Predicted effects of sequence changes in a minibinder against the SlyA protein

Target, SlyA protein: MNTLLADEGISYRQMQVLAWLAMEGDQSQADLSRCMGVEPPTVVSVIDRMERDGLIERKACPDDRRKRIISPTERALPVWERIIGCAKRINQRATKGLTKSEIATLRSLLERVHTNLEGD
Starting minibinder, the first template: SFPIFPNEYAPFFFPLGAGEGAALAALARSLRRAISALSFLASVDEDSDDEEIRRRRRRRRREALRNIRYILRFLAFGEALDAADDEEEEERRR

The predicted pose of the binder on its target:
Amino acid sequence: MNTLLADEGISYRQMQVLAWLAMEGDQSQADLSRCMGVEPPTVVSVIDRMERDGLIERKACPDDRRKRIISPTERALPVWERIIGCAKRINQRATKGLTKSEIATLRSLLERVHTNLEGD
Amino acid sequence: SFPIFPNEYAPFFFPLGAGEGAALAALARSLRRAISALSFLASVDEDSDDEEIRRRRRRRRREALRNIRYILRFLAFGEALDAADDEEEEERRR
């Protein structure tokens, strides 16, 4: 489960937190619980560890002083870049030997099949 | 300064947590399921009088749609990653 990020010392749940912050921006713990599909105590535990490790920080929400907004730190950037690099390697391995033109054709053909099936 | 990434690609970050092998296996599984479903759909008449065949056809159609959508998003994700690299290279060529 955590082999991808073992050399960074980051768990699967911690990777999910970084991913949602990259996709949705700074969020509350409640928002992360909803996005990740996990219970609030699980999210609190993950966030506490990430804060201790310097990967994220908690900031006060201007609109609700009891609400804390989760934001990544500069320390998180190299970790995220490695996650993206892994995604690039996987994509390149899956499409090895295919040109950009061939990939575009494959996408077009699959879109046509998908549309035909929706029309049933 | 944390990079923003379109959330439509969320399904491709989650398999990464299980490792590169697991991510490739998930894609391979989707390809196999799409091909199997399409092969079944091509082998039977849409207007078959057999009720069981019609029910299986509907199930296989949904399976094909789900797995083809996954593959399409994977390819779009790769294209988005390549587009970002191309823009960065062009800025360096000044």
């Amino acid at each position: 489960m955590n082999t991808l990020l073992a050399d960074e010392g980051i768990s699967y749940r911690q990777m999910q937190v970084l991913a949602w912050l990259a996709m949705e921006g700074d969020q509350s713990q409640a928002d992360l619980s909803r996005c990740m599909g996990v219970e609030p105590p699980t999210v609190v535990s993950v966030i506490d560890r990430m804060e201790r490790d310097g990967l994220i920080e908690r900031k006060a929400c201007p609109d609700d002083r009891r609400k804390r907004i989760i934001s990544p730190t500069e320390r998180a950037l190299p970790v995220w870049e490695r996650i993206i690099g892994c995604a690039k390697r996987i994509n390149q391995r899956a499409t090895k030997g295919l040109t950009k033109s061939e990939i575009a054709t494959l996408r077009s053909l699959l879109e046509r099949v998908h549309t035909n099936l929706e029309g049933d | 300064s944390f990079p923003i990434f379109p959330n439509e690609y969320a399904p491709f970050f989650f398999p990464l947590g299980a490792g590169e092998g697991a991510a490739l296996a998930a894609l391979a599984r989707s390809l196999r399921r799409a091909i199997s479903a399409l092969s079944f759909l091509a082998s039977v008449d849409e207007d078959s009088d057999d009720e069981e065949i019609r029910r299986r056809r509907r199930r296989r159609r949904r399976e094909a749609l789900r797995n083809i959508r996954y593959i399409l998003r994977f390819l779009a994700f790769g294209e988005a990653l390549d587009a970002a690299d191309d823009e960065e290279e062009e800025e360096r060529r000044r």
Every structure and every outcome below is computed, by predicting the complex and scoring its interface, and none has been measured.

Trial 1 combines Leu38Val, Ala64Ile and Asp82Glu. In the template, Leu38 on helix 2 rests against the target's Val113. On helix 3, Ala64 only grazes the target's Leu117, and Asp82 only grazes its Lys100. The triple variant ranks far worse, and the template stays as it is. The prediction no longer places the binder with confidence, so no new contacts can be read. All three changes are modest in size and keep the type of side chain, and nothing here shows which of them does the damage.

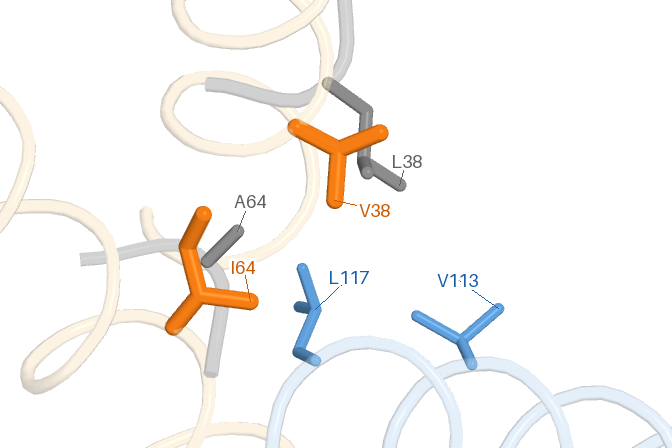
Close-up of Leu38Val and Ala64Ile near the target's Val113 and Leu117, with old side chains in gray, new ones in orange and target residues in blue. Throughout, dashed lines are the polar contacts of just the one model drawn; the text counts only contacts that most of the models share.

Trial 2 joins Phe13Leu/Ile68Glu/Arg69Trp. Phe13, on helix 1, sits among the target's Met23, Trp80, Ile83 and Ile84. Ile68, on helix 3, lies against the target's Leu110 and His114, while neighbouring Arg69 touches His114 and forms a salt bridge with the target's Glu118. The variant is far inferior by the score, and the template is kept. Its placement is again uncertain, so contacts explain nothing directly. A charged Glu68 facing the target's Leu110 is a plausible contributor, but the three changes are not separated.

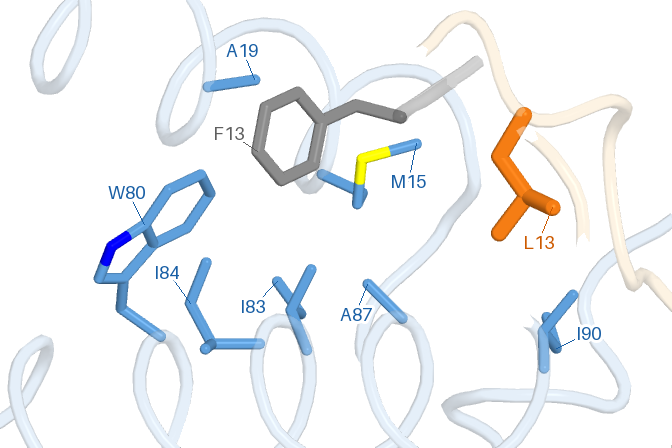
Close-up of Phe13Leu, laid onto the earlier design's pose, near the target's Met15, Ala19, Trp80, Ile83, Ile84, Ala87 and Ile90.

Trial 3 makes a single change on helix 2, Leu27Phe. Leu27 has only a slight contact with the target's Ala94. Predicted binding is essentially unchanged, and Leu27 remains in the template. Phe27 does lie more fully against Ala94, but elsewhere the binder's Arg61 loses its packing against the target's Leu117. The larger ring probably adds too little at this small alanine to matter.

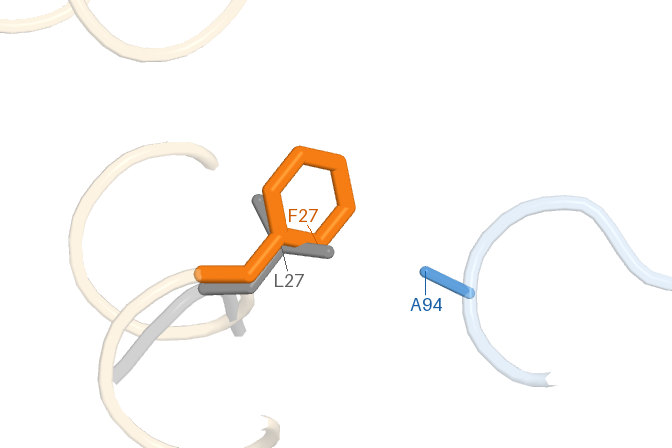
Close-up of Leu27Phe near the target's Ala94.

Trial 4 is Phe2Trp, in the loop that leads into helix 1. Phe2 nestles among the target's Ala22, Pro72, Ala76 and Trp80. The variant ranks about level with the template, which is not updated. Trp2 keeps all of those neighbours and also reaches the target's Leu18. One large aromatic ring replaces another in a nonpolar pocket, which likely explains why so little changes.

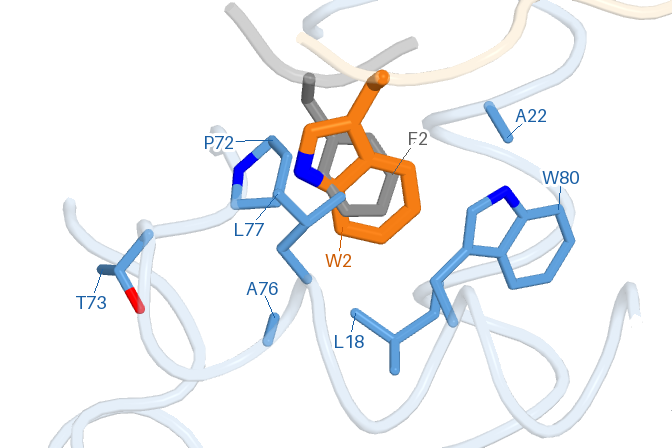
Close-up of Phe2Trp near the target's Leu18, Ala22, Pro72, Thr73, Ala76, Leu77 and Trp80.

Trial 5 combines Leu16Ile, Asp49Ser and Asp86Glu. Leu16, on helix 1, touches the target's Ala87 and Ile90; Asp49, in a loop, and Asp86, on helix 3, have no steady contact with the target. The modelled interaction is neither clearly stronger nor clearly weaker, so none of the three is carried forward. Ile16 keeps the contacts of Leu16, Ser49 still touches nothing on the target, and Glu86 forms a salt bridge with the target's Lys100. That new charge pair brings no visible benefit, perhaps because it lies at an exposed edge.

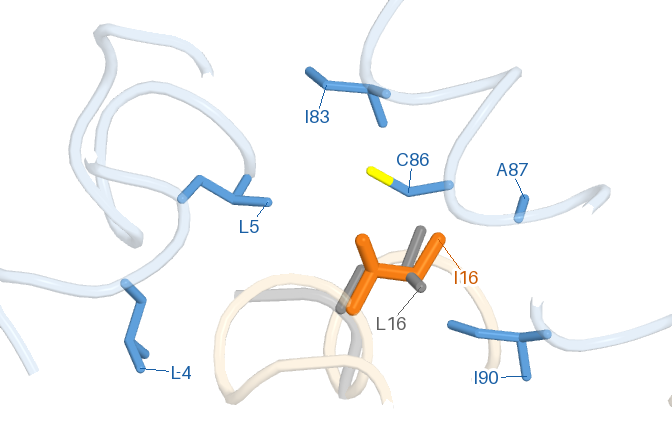
Close-up of Leu16Ile near the target's Leu4, Leu5, Ile83, Cys86, Ala87 and Ile90.

Trial 6 changes Arg69 on helix 3 to His. Arg69 lies against the target's His114 and pairs with the negative charge of its Glu118. The outcome is about the same as the template, which keeps Arg69. His69 has only a light contact with His114, the salt bridge is gone, and the binder's Arg61 no longer packs against the target's Leu117. With so little effect on the ranking, the Glu118 pairing seems to contribute little to predicted binding.

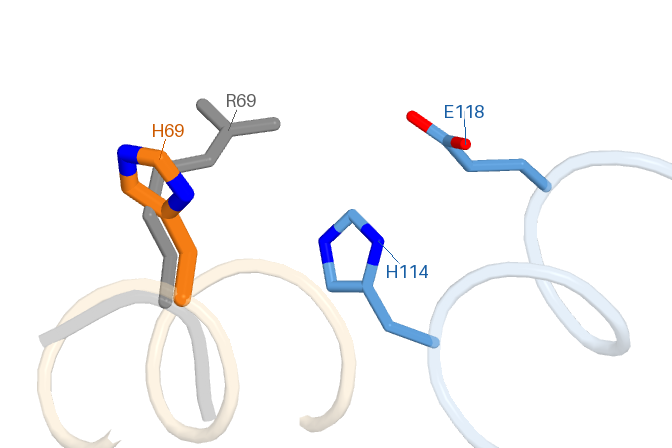
Close-up of Arg69His near the target's His114 and Glu118.

Trial 7 is Ile4Phe, in the loop before helix 1, where Ile4 brushes the target's Ala22. Predicted binding is unchanged within the resolution of the ranking, and Ile4 stays. Phe4 turns up against the target's Met23 instead, and Phe2 gains contact with the target's Leu18, while Arg61 again loses its packing on Leu117. One nonpolar side chain has replaced another, and the gains and losses appear to balance.

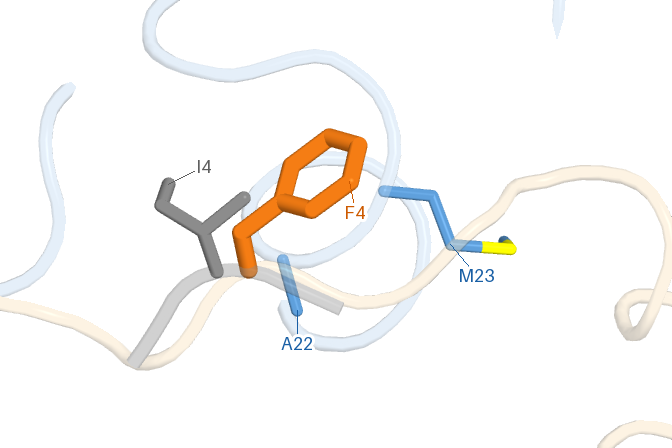
Close-up of Ile4Phe near the target's Ala22 and Met23.

Trial 8 brings together Leu16Ile/Ile68Leu/Glu88Ala. Leu16 contacts the target's Ala87 and Ile90, Ile68 contacts its Leu110 and His114, and Glu88, on helix 3, has no steady partner. The variant ranks on a par with the template, which is retained. Ile16 now meets the target's Cys86 and Ala87, Leu68 keeps His114 but not Leu110, and Ala88 remains without a partner. Both contact positions stay nonpolar and similar in size, a likely reason for the small effect.

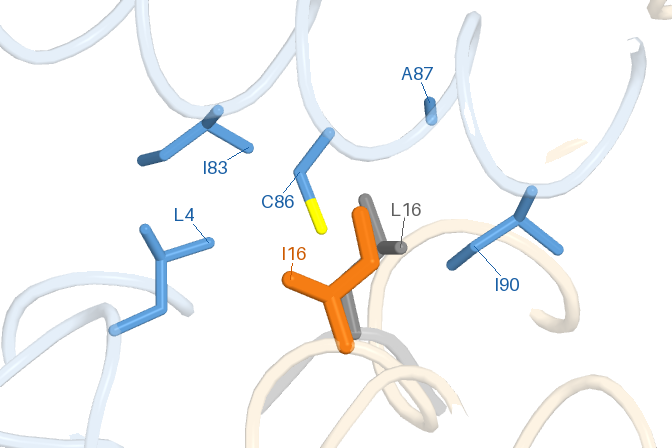
Close-up of Leu16Ile near the target's Leu4, Ile83, Cys86, Ala87 and Ile90.

Trial 9 combines Phe2Leu, Ile4Arg and Ala76Glu. Phe2 sits among the target's Ala22, Pro72, Ala76 and Trp80, Ile4 brushes Ala22, and Ala76, on helix 3, has a slight contact with the target's Arg107. The variant ranks better, and all three changes enter the template. Leu2 keeps its old neighbours and adds the target's Leu77. Arg4 now packs against Ala22, and Glu76 forms a salt bridge with Arg107, although it also lies near the like-charged Glu111. Nearby, the backbone of the binder's Pro3 gains a hydrogen bond to the target's Trp80. The new charge pair with Arg107 may help, but the trial cannot divide the credit.

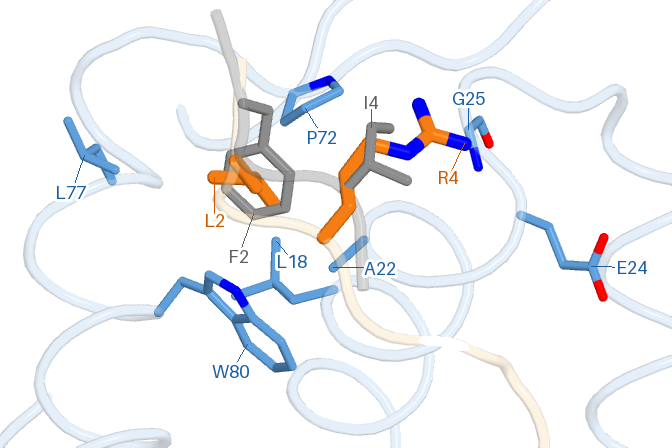
Close-up of Phe2Leu and Ile4Arg near the target's Leu18, Ala22, Glu24, Gly25, Pro72, Leu77 and Trp80.

Trial 10 tests Leu81Tyr against this updated template. Leu81, on helix 3, packs against the target's Ala87 and Lys88. The variant is expected to be a weaker binder, and Leu81 is kept. Tyr81 still meets Lys88 but loses Ala87. In the loop before helix 1, Pro3 also gives up its hydrogen bond and its packing with the target's Trp80, while Leu2 and Phe5 pick up other contacts. A bulkier, partly polar side chain probably fits less well beside the small, nonpolar Ala87.

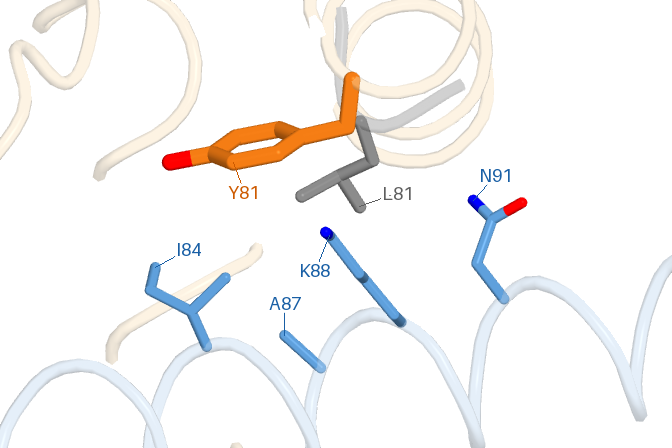
Close-up of Leu81Tyr near the target's Ile84, Ala87, Lys88 and Asn91.

Trial 11 is Arg4Phe, at the loop position where Arg4 packs against the target's Ala22. By the score this variant is inferior, and Arg4 remains. Phe4 moves to the target's Met23, as a Phe did here in the earlier background. Other contacts shift both ways: Phe13 gains the target's Ile84, whereas Pro3 loses it. Since the aromatic ring does find a nonpolar partner, the contacts alone do not settle the matter; losing the polar, charged side chain of Arg4 is one possible cause.

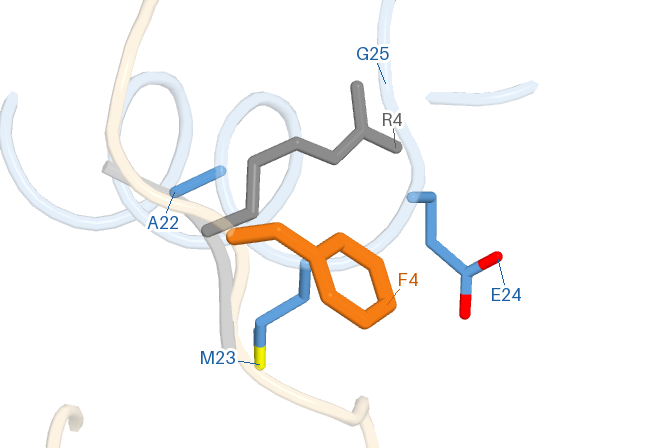
Close-up of Arg4Phe near the target's Ala22, Met23, Glu24 and Gly25.

Trial 12 joins Arg4Leu, Phe74Gln and Glu76Gln. Arg4 packs on the target's Ala22. Phe74, on helix 3, packs against the target's Ile90, Asn91 and Ala94, and its backbone hydrogen-bonds to Asn91. Glu76 holds the salt bridge with Arg107. The modelled interaction becomes far weaker, and the template is unchanged. Leu4 has no steady contact, Gln74 just grazes Asn91, and Gln76 has only light contact with Arg107 and Glu111. Replacing a large aromatic with a polar side chain and removing a charge from a salt bridge could both hurt, but the shares of the three changes are unknown.

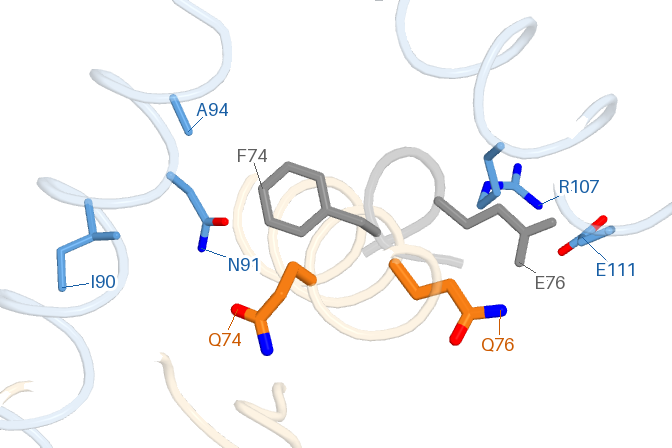
Close-up of Phe74Gln and Glu76Gln near the target's Ile90, Asn91, Ala94, Arg107 and Glu111.

Trial 13 changes Pro15, on helix 1, to Ala. Pro15 has no steady contact with the target. Predicted binding is improved, and Ala15 joins the template. The new residue does not touch the target either; around it, Leu16 gains contact with the target's Ile90 and Phe14 loses its Met23. Any benefit must therefore be indirect. Alanine suits a helix better than proline does, so a better-formed helix 1 is a reasonable inference.

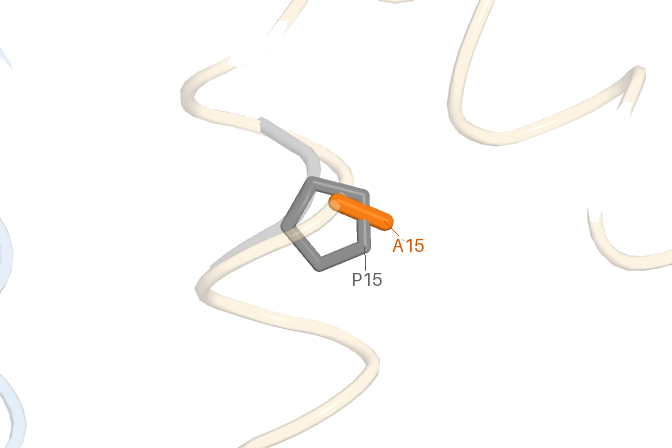
Close-up of Pro15Ala, with no target residue close enough to be drawn.

Trial 14 combines Ser1Pro/Leu16Ala/Ala23Leu. Ser1, at the start of the chain, grazes the target's Leu77. Leu16 packs against the target's Cys86, Ala87 and Ile90, and its backbone hydrogen-bonds to Asn2. Ala23, on helix 2, grazes Ile90. The variant ranks worse, and the template stands. Pro1 behaves like Ser1, Leu23 now packs on Ile90, and Ala16 keeps only light contact with the target's Leu4 and Ile90. The gain at position 23 seems not to make up for the nonpolar bulk lost at position 16, though the changes were not tried apart.

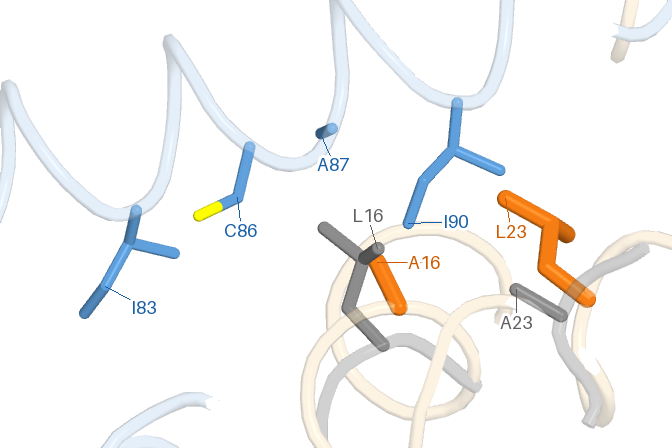
Close-up of Leu16Ala and Ala23Leu near the target's Ile83, Cys86, Ala87 and Ile90.

Trial 15 is Arg60Phe, on helix 3, at a position without steady target contact. The ranking hardly moves, and Arg60 is kept. Phe60 also makes no steady contact, and the only shift noted is that Leu16 loses its packing on the target's Ile90. A side chain facing away from the target would be expected to matter little.

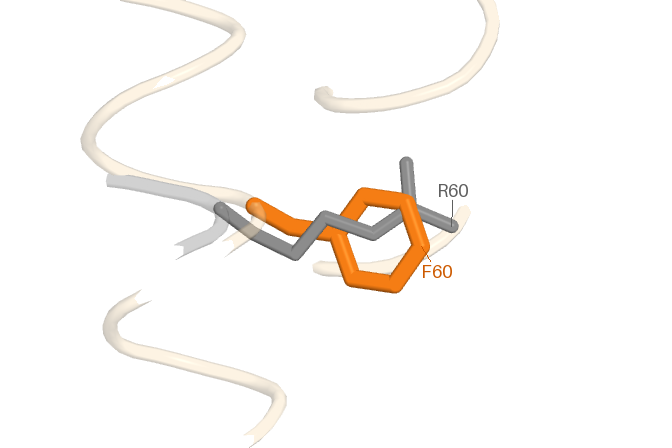
Close-up of Arg60Phe, with no target residue close enough to be drawn.

Trial 16 places Gln at position 5, in the loop before helix 1, where Phe5 packs against the target's Trp80 and Ile84. Predicted binding is reduced, and Phe5 remains. Gln5 is left with a backbone-to-backbone hydrogen bond to the target's Ala22. Pro3 loses its hydrogen bond to Trp80 and its contact with Ile84, and Asn7 loses its packing on Met23. A polar side chain is a likely mismatch for the nonpolar surface that Phe5 covers.

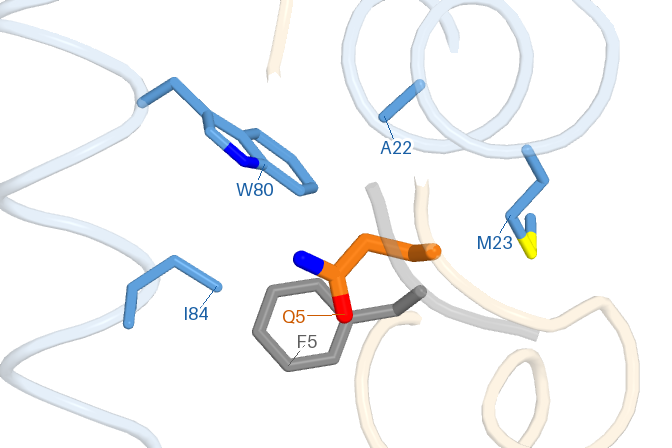
Close-up of Phe5Gln near the target's Ala22, Met23, Trp80 and Ile84.

Trial 17 returns to Leu16 on helix 1, now with Ile as the only change. Leu16 packs against the target's Cys86, Ala87 and Ile90, with its backbone bonded to Asn2. The variant and the template score about alike, so Leu16 stays. Ile16 keeps every one of these contacts, and Glu20 also packs on the target's Arg93. The two side chains are equally nonpolar and nearly equal in size, which fits the flat result.

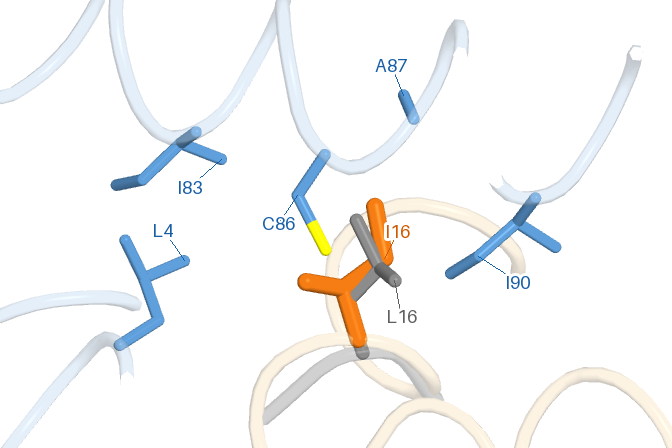
Close-up of Leu16Ile near the target's Leu4, Ile83, Cys86, Ala87 and Ile90.

Trial 18 combines Ser1Asn, Arg69Lys and Glu79Leu. Ser1 grazes the target's Leu77, Arg69 packs against its His114, and Glu79, on helix 3, forms a salt bridge with its Arg107. The outcome is no real change, and none of the three is adopted. Asn1 and Lys69 keep the contacts of the residues they replace. Leu79 still packs on Arg107 but cannot form the salt bridge. Glu76 also pairs with Arg107 in the template, which may soften that loss.

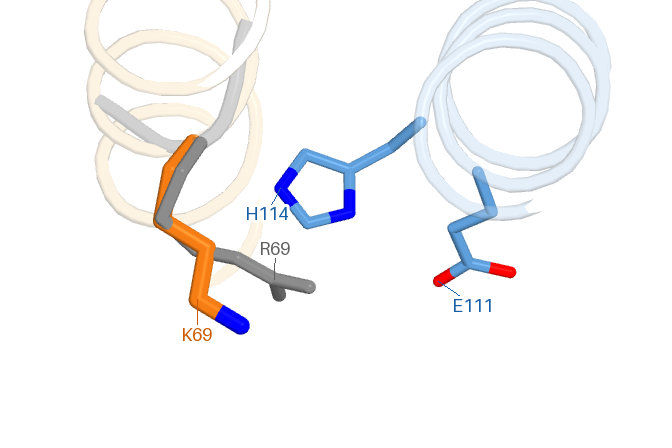
Close-up of Arg69Lys near the target's Glu111 and His114.

Trial 19 joins Glu20Gln/Leu75Asn/Leu81Phe. Glu20, on helix 2, forms salt bridges with the target's Arg89 and Arg93 and packs on Ile90. Leu75, on helix 3, packs on the target's Leu106 and Arg107, and Leu81 on its Ala87 and Lys88. The variant ranks far worse, leaving the template as it was. Gln20 keeps a hydrogen bond to Arg93 but no salt bridge, Asn75 has only light contacts, and Phe81 trades Ala87 for Ile84. Lost charge pairing and a polar residue in a nonpolar contact are both plausible causes, and the trial does not separate them.

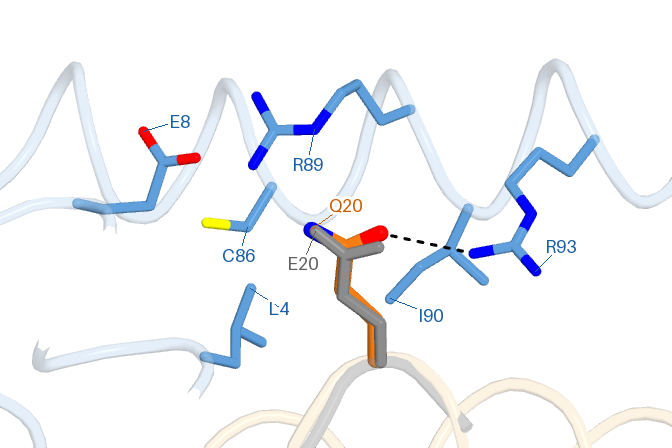
Close-up of Glu20Gln near the target's Leu4, Glu8, Cys86, Arg89, Ile90 and Arg93.

The best design overall is the template as it stood after trial 13, the starting binder with Phe2Leu/Ile4Arg/Pro15Ala/Ala76Glu. It ranks far better than the start, and its predicted interface is confident.
Final design: SLPRFPNEYAPFFFALGAGEGAALAALARSLRRAISALSFLASVDEDSDDEEIRRRRRRRRREALRNIRYILRFLEFGEALDAADDEEEEERRR

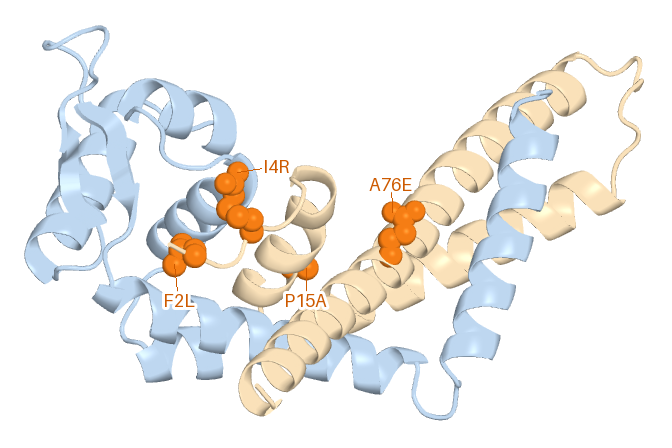
The whole final complex, target in pale blue and binder in pale orange, with the side chains that differ from the start (Leu2, Arg4, Ala15 and Glu76) as orange spheres.

Taken together, the predictions favor a binder that covers a nonpolar groove on SlyA and places negative charge beside its basic residues. In the loop before helix 1, position 2 wants a sizeable nonpolar side chain among Ala22, Pro72, Ala76 and Trp80: Phe and Trp score alike, and Leu is part of the improved set. Position 5 wants an aromatic against Trp80 and Ile84, and Gln is poorer there. Position 4 is best left as Arg in the final background, where Phe is worse; Leu appears only in a poor combination.

On helix 1, position 16 accepts Leu or Ile, while Ala is doubtful, having been tried only with other changes. Position 15 favors Ala over Pro without touching the target, a reminder that a binder's own helix can matter. On helix 3, position 81 favors Leu over Tyr, and Phe fares no better in its one combined trial. Leu75 and Phe74 supply nonpolar contacts, and the polar replacements at both occur only in variants that rank far worse.

For charge, Glu20 faces Arg89 and Arg93, Glu76 faces Arg107, and Asp85 faces Lys88. Keeping these acids is the cautious choice, although the losses at positions 20 and 76 come from combined changes. Not every charge pair counts equally: the predictions tolerate losing the one between Arg69 and Glu118, and Leu in place of Glu79 also passes in company. What to avoid, then, is polar substitution in the nonpolar contacts, extra bulk beside Ala87, and the assumption that each added contact strengthens predicted binding.